Mutational analysis of a nanobody designed against a Halapricum desulfuricans transcriptional regulator

The starting design is a nanobody (VHH) that sits across helices and neighbouring strands of its target, an HTH-domain transcriptional regulator from Halapricum desulfuricans. All structures and binding outcomes described here come from computation, not measurement. Residues are numbered sequentially along each chain, with no antibody numbering scheme.

Target sequence: MPQSFQEVAAAEPDPDQALAIVFGLNGSERTAYAALCESDEPMSVQELADELDCALTTAYRIVDTLEAHRLVESKIIRDSTCQRSVYEAADPAVVAERMEAQVDQAYTDCRNAVETFATDPVADCGLFESGDRK

Starting design: QVQLQESGGGLVQAGGSLRLSCAASGNLSGFEFMGWYRQAPGKERELVAGILDDGLTLYADSVKGRFTISRDNAKNTVYLQMNSLKPEDTAVYYCAVKLIRWDSDDSNYKYWGQGTQVTVSS

Structure prediction before any mutation:
């Protein structure tokens, strides 16, 4: 029998594992987030690529993913001849509140599914075609 | 709202060239990113090439030296010149733009084209 739920409980998840569990972040994405949290200044994509020693395309993809989860925020800095986007980590307290809300929603959804199992047999997905393919 | 008009896809023999175009129109606030992603059947969409708001270009390792991205700011158009095409470049190519966010309350500045098929036969 699968034990992934029990494995999570037994592992005593730390904040890094919480990011993986709640947002599905891979190791590179969590490392980038940590770098942004530890930085005193917002970072450009080039600066993040340099910090992580990765390709610029990799850094851009990571930043885009983190921004989609609202874990980083973009800002514009302007020089006399150019402008560029820089990124900084969102407030950890705000992120923590959002993670708690997602865990609460997941709990509610799981409980509803369990309740439905008891009263509405797992059966013909034809009646609920749009809901069975995600 | 921003609309993207893609063109330039098609069928080409290996070693050939194509030039993709993507023109943006609508309520434009300036571009943080303009570029191209691609998705082959059964694979995840991947970033191919892009231009950032400071003019820095980025390329996937698999296309460096063969593809060149450029932008015409007057026309709000990004171009992808694809040379020395290989069968492995066969995919649906999607134009992608990300607008500069001037107001932190705006929720989504990312826009995608409908995609254009590029097929490279051997």
């Amino acid at each position: 029998m699968p034990q992934s739920f029990q494995e999570v409980a037994a592992a005593e998840p730390d904040p890094d594992q919480a990011l993986a569990i709640v947002f599905g972040l891979n190791g590179s994405e969590r490392t980038a987030y940590a770098a942004l949290c530890e930085s005193d200044e917002p970072m450009s994509v080039q600066e993040l690529a340099d910090e992580l020693d990765c390709a610029l395309t990799t850094a851009y993809r990571i930043v885009d993913t983190l921004e989609a989860h609202r874990l980083v925020e973009s800002k514009i800095i302007r020089d006399s001849t150019c402008q560029r986007s820089v990124y900084e980590a969102a407030d950890p307290a705000v992120v923590a509140e959002r993670m708690e809300a997602q865990v609460d929603q997941a709990y509610t959804d799981c409980r509803n599914a369990v309740e439905t199992f008891a009263t509405d047999p797992v059966a013909d997905c034809g009646l609920f075609e749009s809901g069975d393919r995600k | 709202q921003v609309q993207l008009q893609e063109s330039g896809g098609g069928l080409v023999q290996a070693g050939g060239s194509l030039r993709l175009s993507c023109a943006a129109s609508g309520n434009l606030s300036g571009f943080e990113f303009m570029g191209w992603y691609r998705q082959a059947p059964g694979k995840e969409r991947e970033l191919v090439a892009g231009i950032l708001d400071d003019g820095l270009t980025l390329y996937a390792d698999s296309v460096k030296g063969r593809f060149t991205i450029s932008r015409d700011n007057a026309k709000n158009t990004v171009y992808l010149q694809m040379n020395s095409l290989k069968p492995e470049d066969t995919a649906v190519y999607y134009c992608a733009v990300k607008l500069i966010r001037w107001d932190s309350d705006d929720s989504n500045y990312k826009y995608w084209g409908q995609g254009t098929q590029v097929t490279v036969s051997s």

On the helices, binder F33 (CDR1), L47 (framework), L52 and L58 (both CDR2) gather around target Y60. Nearby, binder K98, R101 and K110 of CDR3 form salt bridges with an acidic patch made of target D64 and E67. On the strands, binder E32, D53, D54 and I100 meet a surface comprising target I76, R84, S85 and Y87. Each variant is made from, and compared with, the current lead, which at first is this design.

1. R101L replaces the CDR3 arginine that forms a salt bridge with target E67. The variant is far inferior by the score and is set aside. No reliable pose emerges, so the leucine's contacts are unknown. The starting interface may depend on the charge pair, which leucine cannot form.

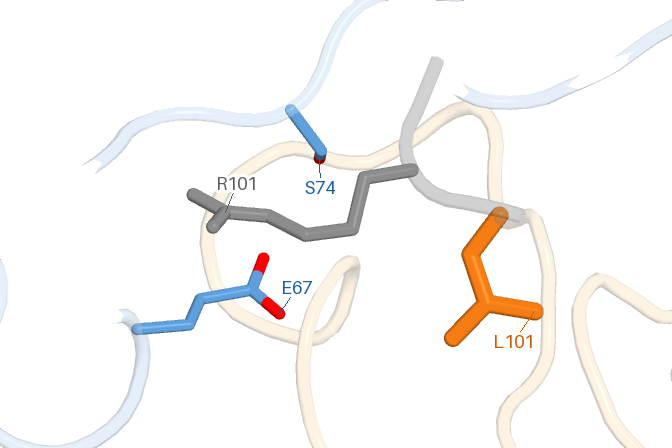
R101L laid onto the earlier design's pose near target E67 and S74, with the old side chain gray, the new one orange and target residues blue. Only one of the repeated predictions is pictured each time, with dashes for its possible hydrogen bonds; some don't hold up in repeat predictions, and the text doesn't count them.

2. L52F puts an aromatic ring in place of the CDR2 leucine that rests against target Y60. By the score, the result is inferior to the current lead. The complex cannot be modelled with confidence, but phenylalanine is plausibly too bulky to join the side chains already surrounding the tyrosine.

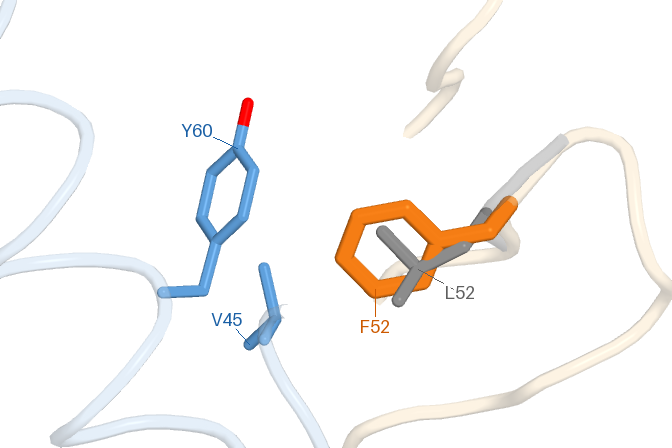
L52F laid onto the earlier design's pose, with target V45 and Y60.

3. D54N removes the charge from a CDR2 aspartate lying against target R84, while roughly keeping its shape. This variant is inferior by the score, and its placement is uncertain. Although the starting model shows no salt bridge here, attraction to the arginine may favor the acid over the amide.

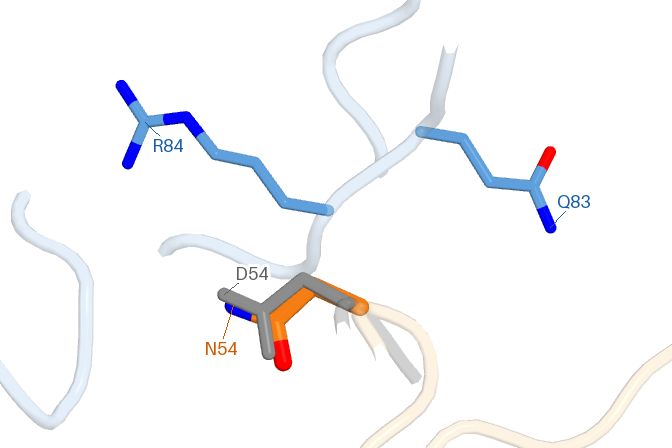
D54N beside target Q83 and R84.

4. Y59W enlarges a CDR2 tyrosine that only grazes target T57. It proves far inferior by the score and yields no dependable pose. So marginal a contact does not explain the loss; tryptophan might instead disturb the neighbouring part of the nanobody.

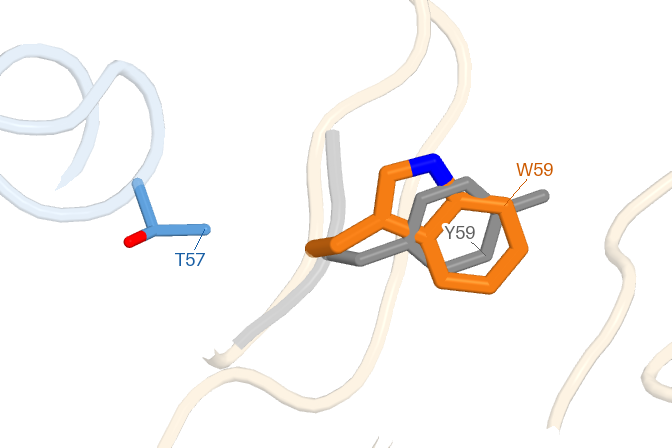
Y59W laid onto the earlier design's pose, with target T57.

5. L52R exchanges the binder leucine next to target Y60 for a long, charged side chain. The score rates it far inferior to the current lead. With no trustworthy pose to inspect, the likely explanation is that arginine brings both excess length and a poorly solvated charge into a hydrophobic cluster.

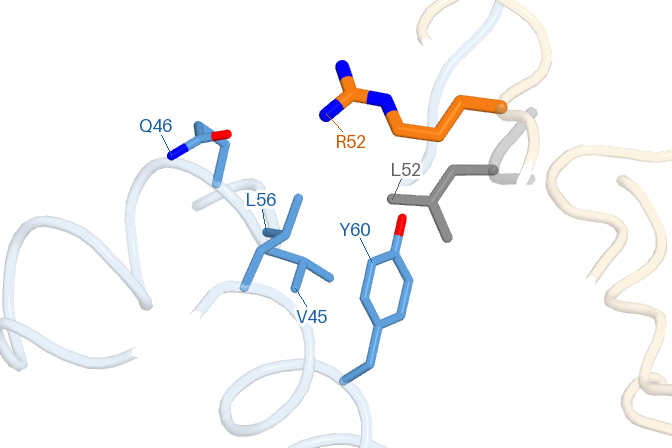
L52R among target V45, Q46, L56 and Y60.

6. I100V shortens by one carbon the CDR3 isoleucine that contacts target I76. The variant is inferior by the score, so the starting design remains the current lead. Its binding geometry is unresolved, but valine may be too short to maintain the hydrophobic contact with the strand.

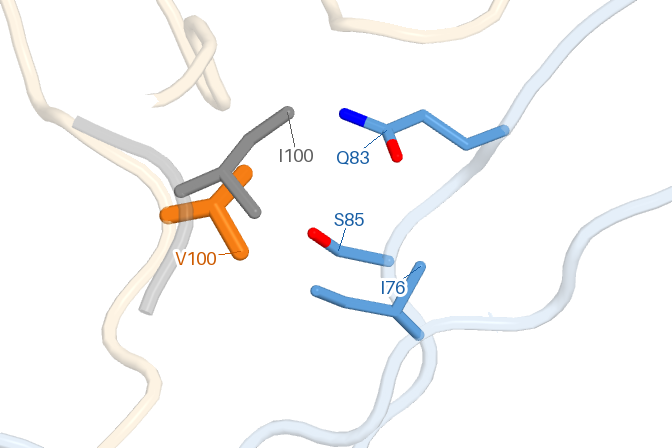
I100V with target I76, Q83 and S85.

7. D53N/I100L alters two loops. In CDR2, D53 lies against target R84 and hydrogen-bonds to the side chain and backbone of target S85, while in CDR3, I100 touches target I76. The pair is far superior by the score and is carried forward in the current lead. Binder N53 now contacts target I76 and hydrogen-bonds to target Q83, and binder L100 reaches target S74 as well as I76. Elsewhere, binder E32 trades its packing against target S85 for packing against Y87 and a hydrogen bond to Y60, and binder R101 gains contact with target R70. Asparagine can donate hydrogen bonds and leucine branches farther from the backbone, so either may fit the strands better, but their contributions cannot be separated.

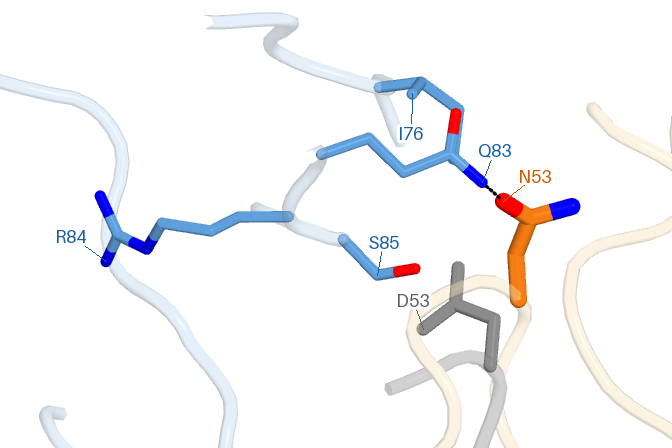
D53N with target I76, Q83, R84 and S85.

8. L52I/L56I converts two CDR2 leucines to their β-branched isomer. In the current lead, binder L52 contacts target V45 and Y60, and binder L56 meets the target's own L56. By the score this variant is far inferior, and no convincing pose is found. Branching nearer the backbone may spoil the packing even though hydrophobicity is preserved, and either mutation could be responsible.

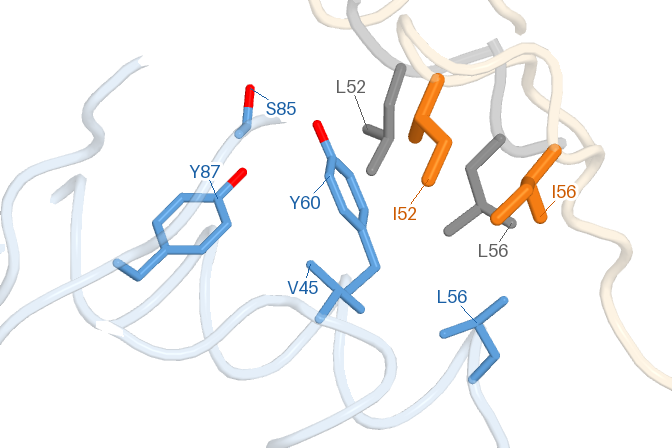
Binder mutations L52I/L56I with target V45, L56, Y60, S85 and Y87.

9. D103L/D106F makes two CDR3 aspartates hydrophobic. Binder D103 hydrogen-bonds through its backbone to target R70 and sits near the like charge of target E73, whereas binder D106 forms a salt bridge with that same arginine. The variant is inferior by the score and is not kept. The leucine retains the backbone bond and contacts target R70, E73 and A90, and the phenylalanine lies against target R70. Binder N53 gains contacts with target R84 and S85, but binder E32 loses its hydrogen bond to target Y60, and binder L47 and L52 part from target T57 and V45, respectively. The added packing apparently fails to repay these losses and that of the salt bridge.

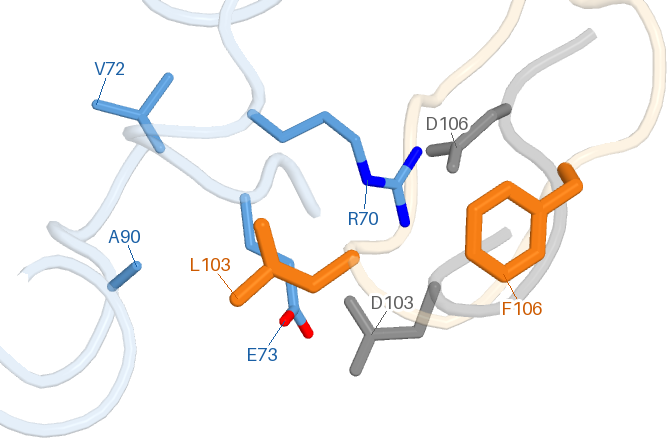
D103L/D106F with target R70, V72, E73 and A90.

10. D103R/Y109I reverses the CDR3 charge near target R70 and E73 and replaces a tyrosine of the same loop that brushes target E67 and A68. The outcome is inferior by the score. Neither new side chain holds a lasting contact, so the arginine does not pair with target E73. Hydrogen bonds appear to target S85 and T57, but the losses include the bond from binder N53 to target Q83 and the packing of binder R101 against target R70. A looser seating of CDR3 may be the cause.

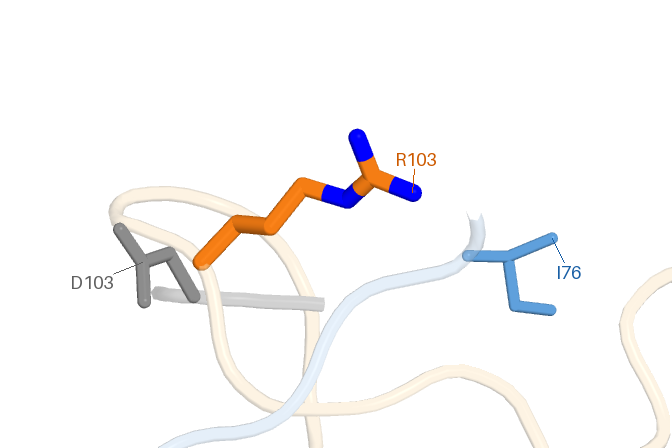
D103R with target I76, the old binder laid onto the new pose.

11. D103I/D106R changes both binder aspartates that engage target R70, the first by a backbone hydrogen bond and the second by a salt bridge. Against the current lead, it is far inferior by the score. Neither replacement stays in contact with the target. Repulsion between binder R106 and target R70 is a reasonable inference, although the isoleucine may also alter the loop.

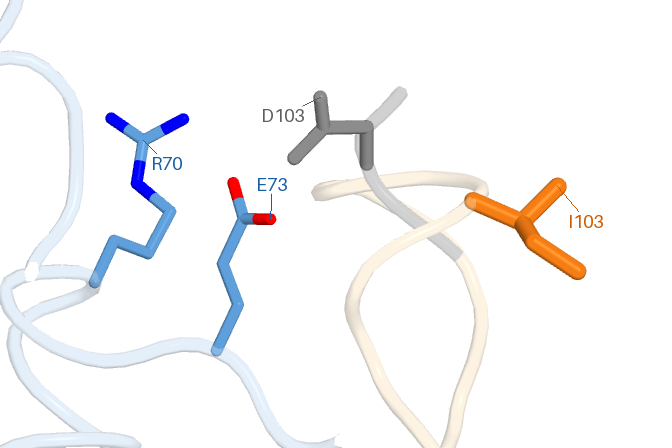
D103I with target R70 and E73.

12. L52V/Y109N shrinks both the binder leucine that contacts target V45 and Y60 and the binder tyrosine at the edge of target E67 and A68. The score marks it as far inferior. The valine only skims target Y60, the asparagine finds no stable partner, and the pose shifts, rearranging the hydrogen bonds of binder E32 and N53. Valine probably underfills the site. Its effect is not isolated, but the result agrees with the other variants at binder position 52 in suggesting a preference for leucine's size and shape.

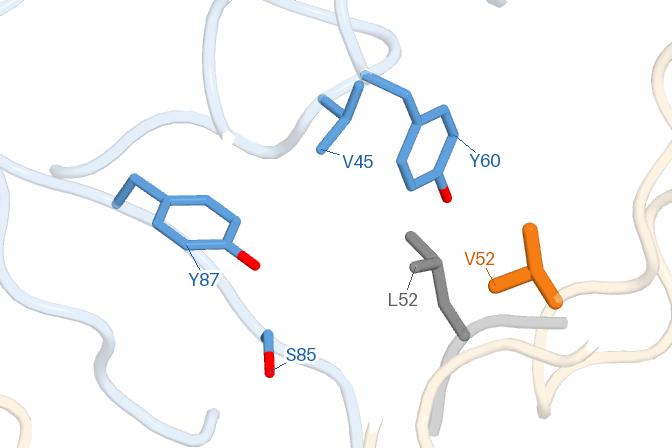
L52V with target V45, Y60, S85 and Y87.

13. L58G removes the CDR2 side chain that lies across target L56 and Y60. The variant is far inferior by the score and cannot be placed reliably on the target. Glycine presumably leaves a gap in the hydrophobic cluster, and it may also make the backbone more flexible.

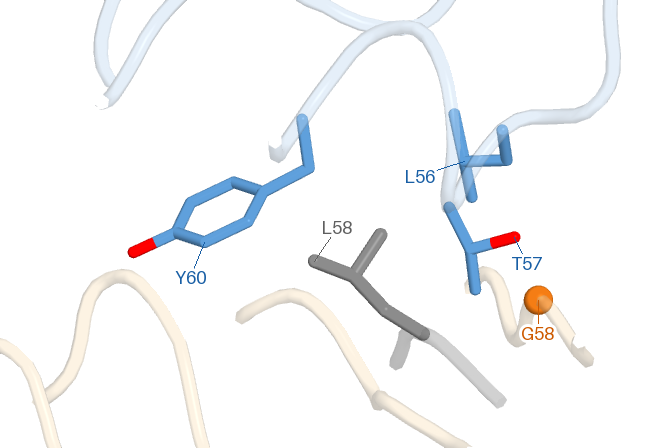
L58G with target L56, T57 and Y60.

14. N108T changes a CDR3 asparagine that has no persistent contact with the target. This variant is superior by the score and becomes the current lead. The threonine likewise has no regular partner, while binder L52 loses contact with target V45 and binder L56 with target L56. The contacts do not explain the gain, though an effect on loop conformation is possible.

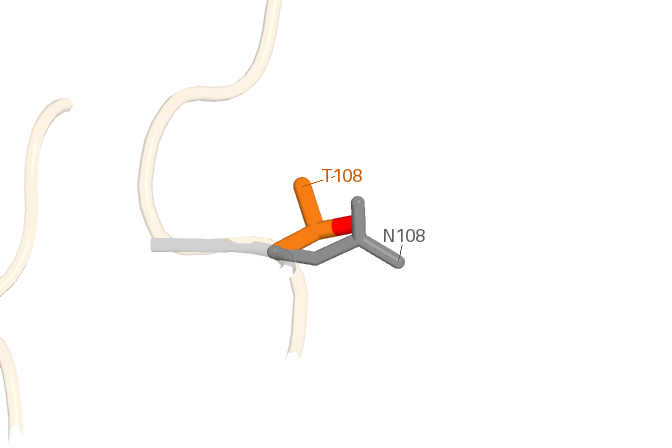
N108T, with no target residue close enough to be drawn.

15. R101L is now made in a background where the binder arginine hydrogen-bonds to the backbones of target E67 and A68 and lies against the like-charged target R70. The variant is about equivalent by the score, and the current lead is retained. Leucine makes no sustained contact. The arginine's hydrogen bonds may be offset by repulsion here, whereas in the starting design it supplied a salt bridge, which could explain why the same mutation costs so much more in variant 1.

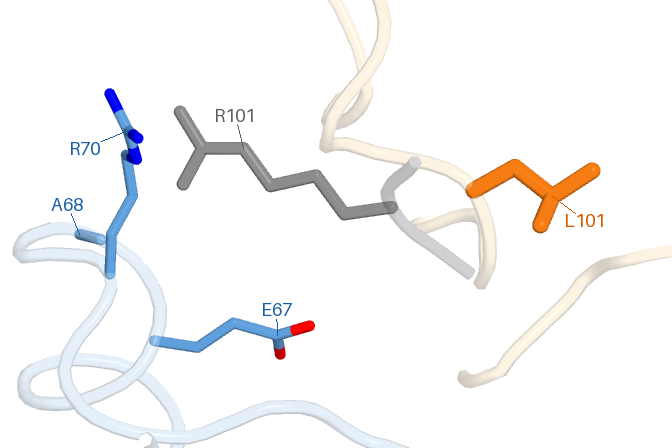
R101L with target E67, A68 and R70.

The best design overall is variant 14, which carries D53N/I100L/N108T. It is far superior to the starting design by the score, and its interface is predicted with moderate confidence.

Final design: QVQLQESGGGLVQAGGSLRLSCAASGNLSGFEFMGWYRQAPGKERELVAGILNDGLTLYADSVKGRFTISRDNAKNTVYLQMNSLKPEDTAVYYCAVKLLRWDSDDSTYKYWGQGTQVTVSS

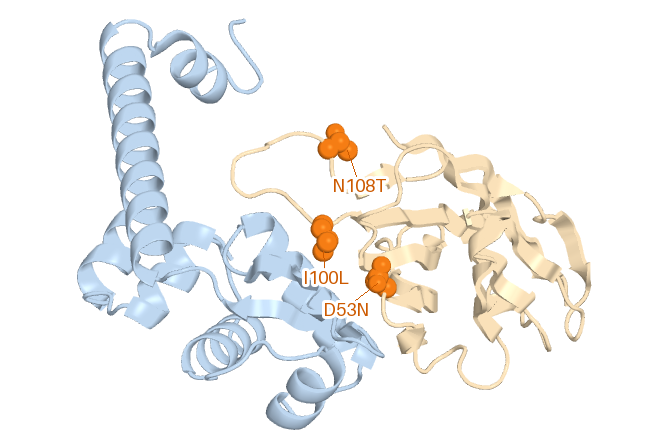
The whole final complex, with the target pale blue, the binder pale orange and the side chains that differ from the start as orange spheres.

On this target's helices, the predictions favor a closely fitted hydrophobic cluster, with binder F33, L52 and L58 around target Y60 and binder L47 against target T57. Leucine is preferred at binder position 52, where every variant with an aromatic, charged or β-branched replacement is inferior, although the β-branched ones come with second mutations. Binder E32 adds hydrogen bonds to target Y60 and Y87, and binder K98 and K110 supply positive charge to the patch at target D64 and E67. The roles of binder E32, F33, L47 and these lysines rest on modelled contacts alone, since none is mutated.

Along the target strands, the predictions favor binder N53 together with L100, providing an amide for target Q83 and an aliphatic side chain for target S74 and I76, with aspartate kept at binder position 54. They also favor retaining the binder's acidic D103 and D106 near target R70 and, for reasons the contacts leave open, tyrosine at binder position 59 and threonine at 108. The need for binder R101 depends on its surroundings. For predicted binding, the changes to avoid are crowding or hollowing out the cluster around target Y60, shortening binder residue 100, and exchanging those CDR3 aspartates for hydrophobic or positively charged side chains.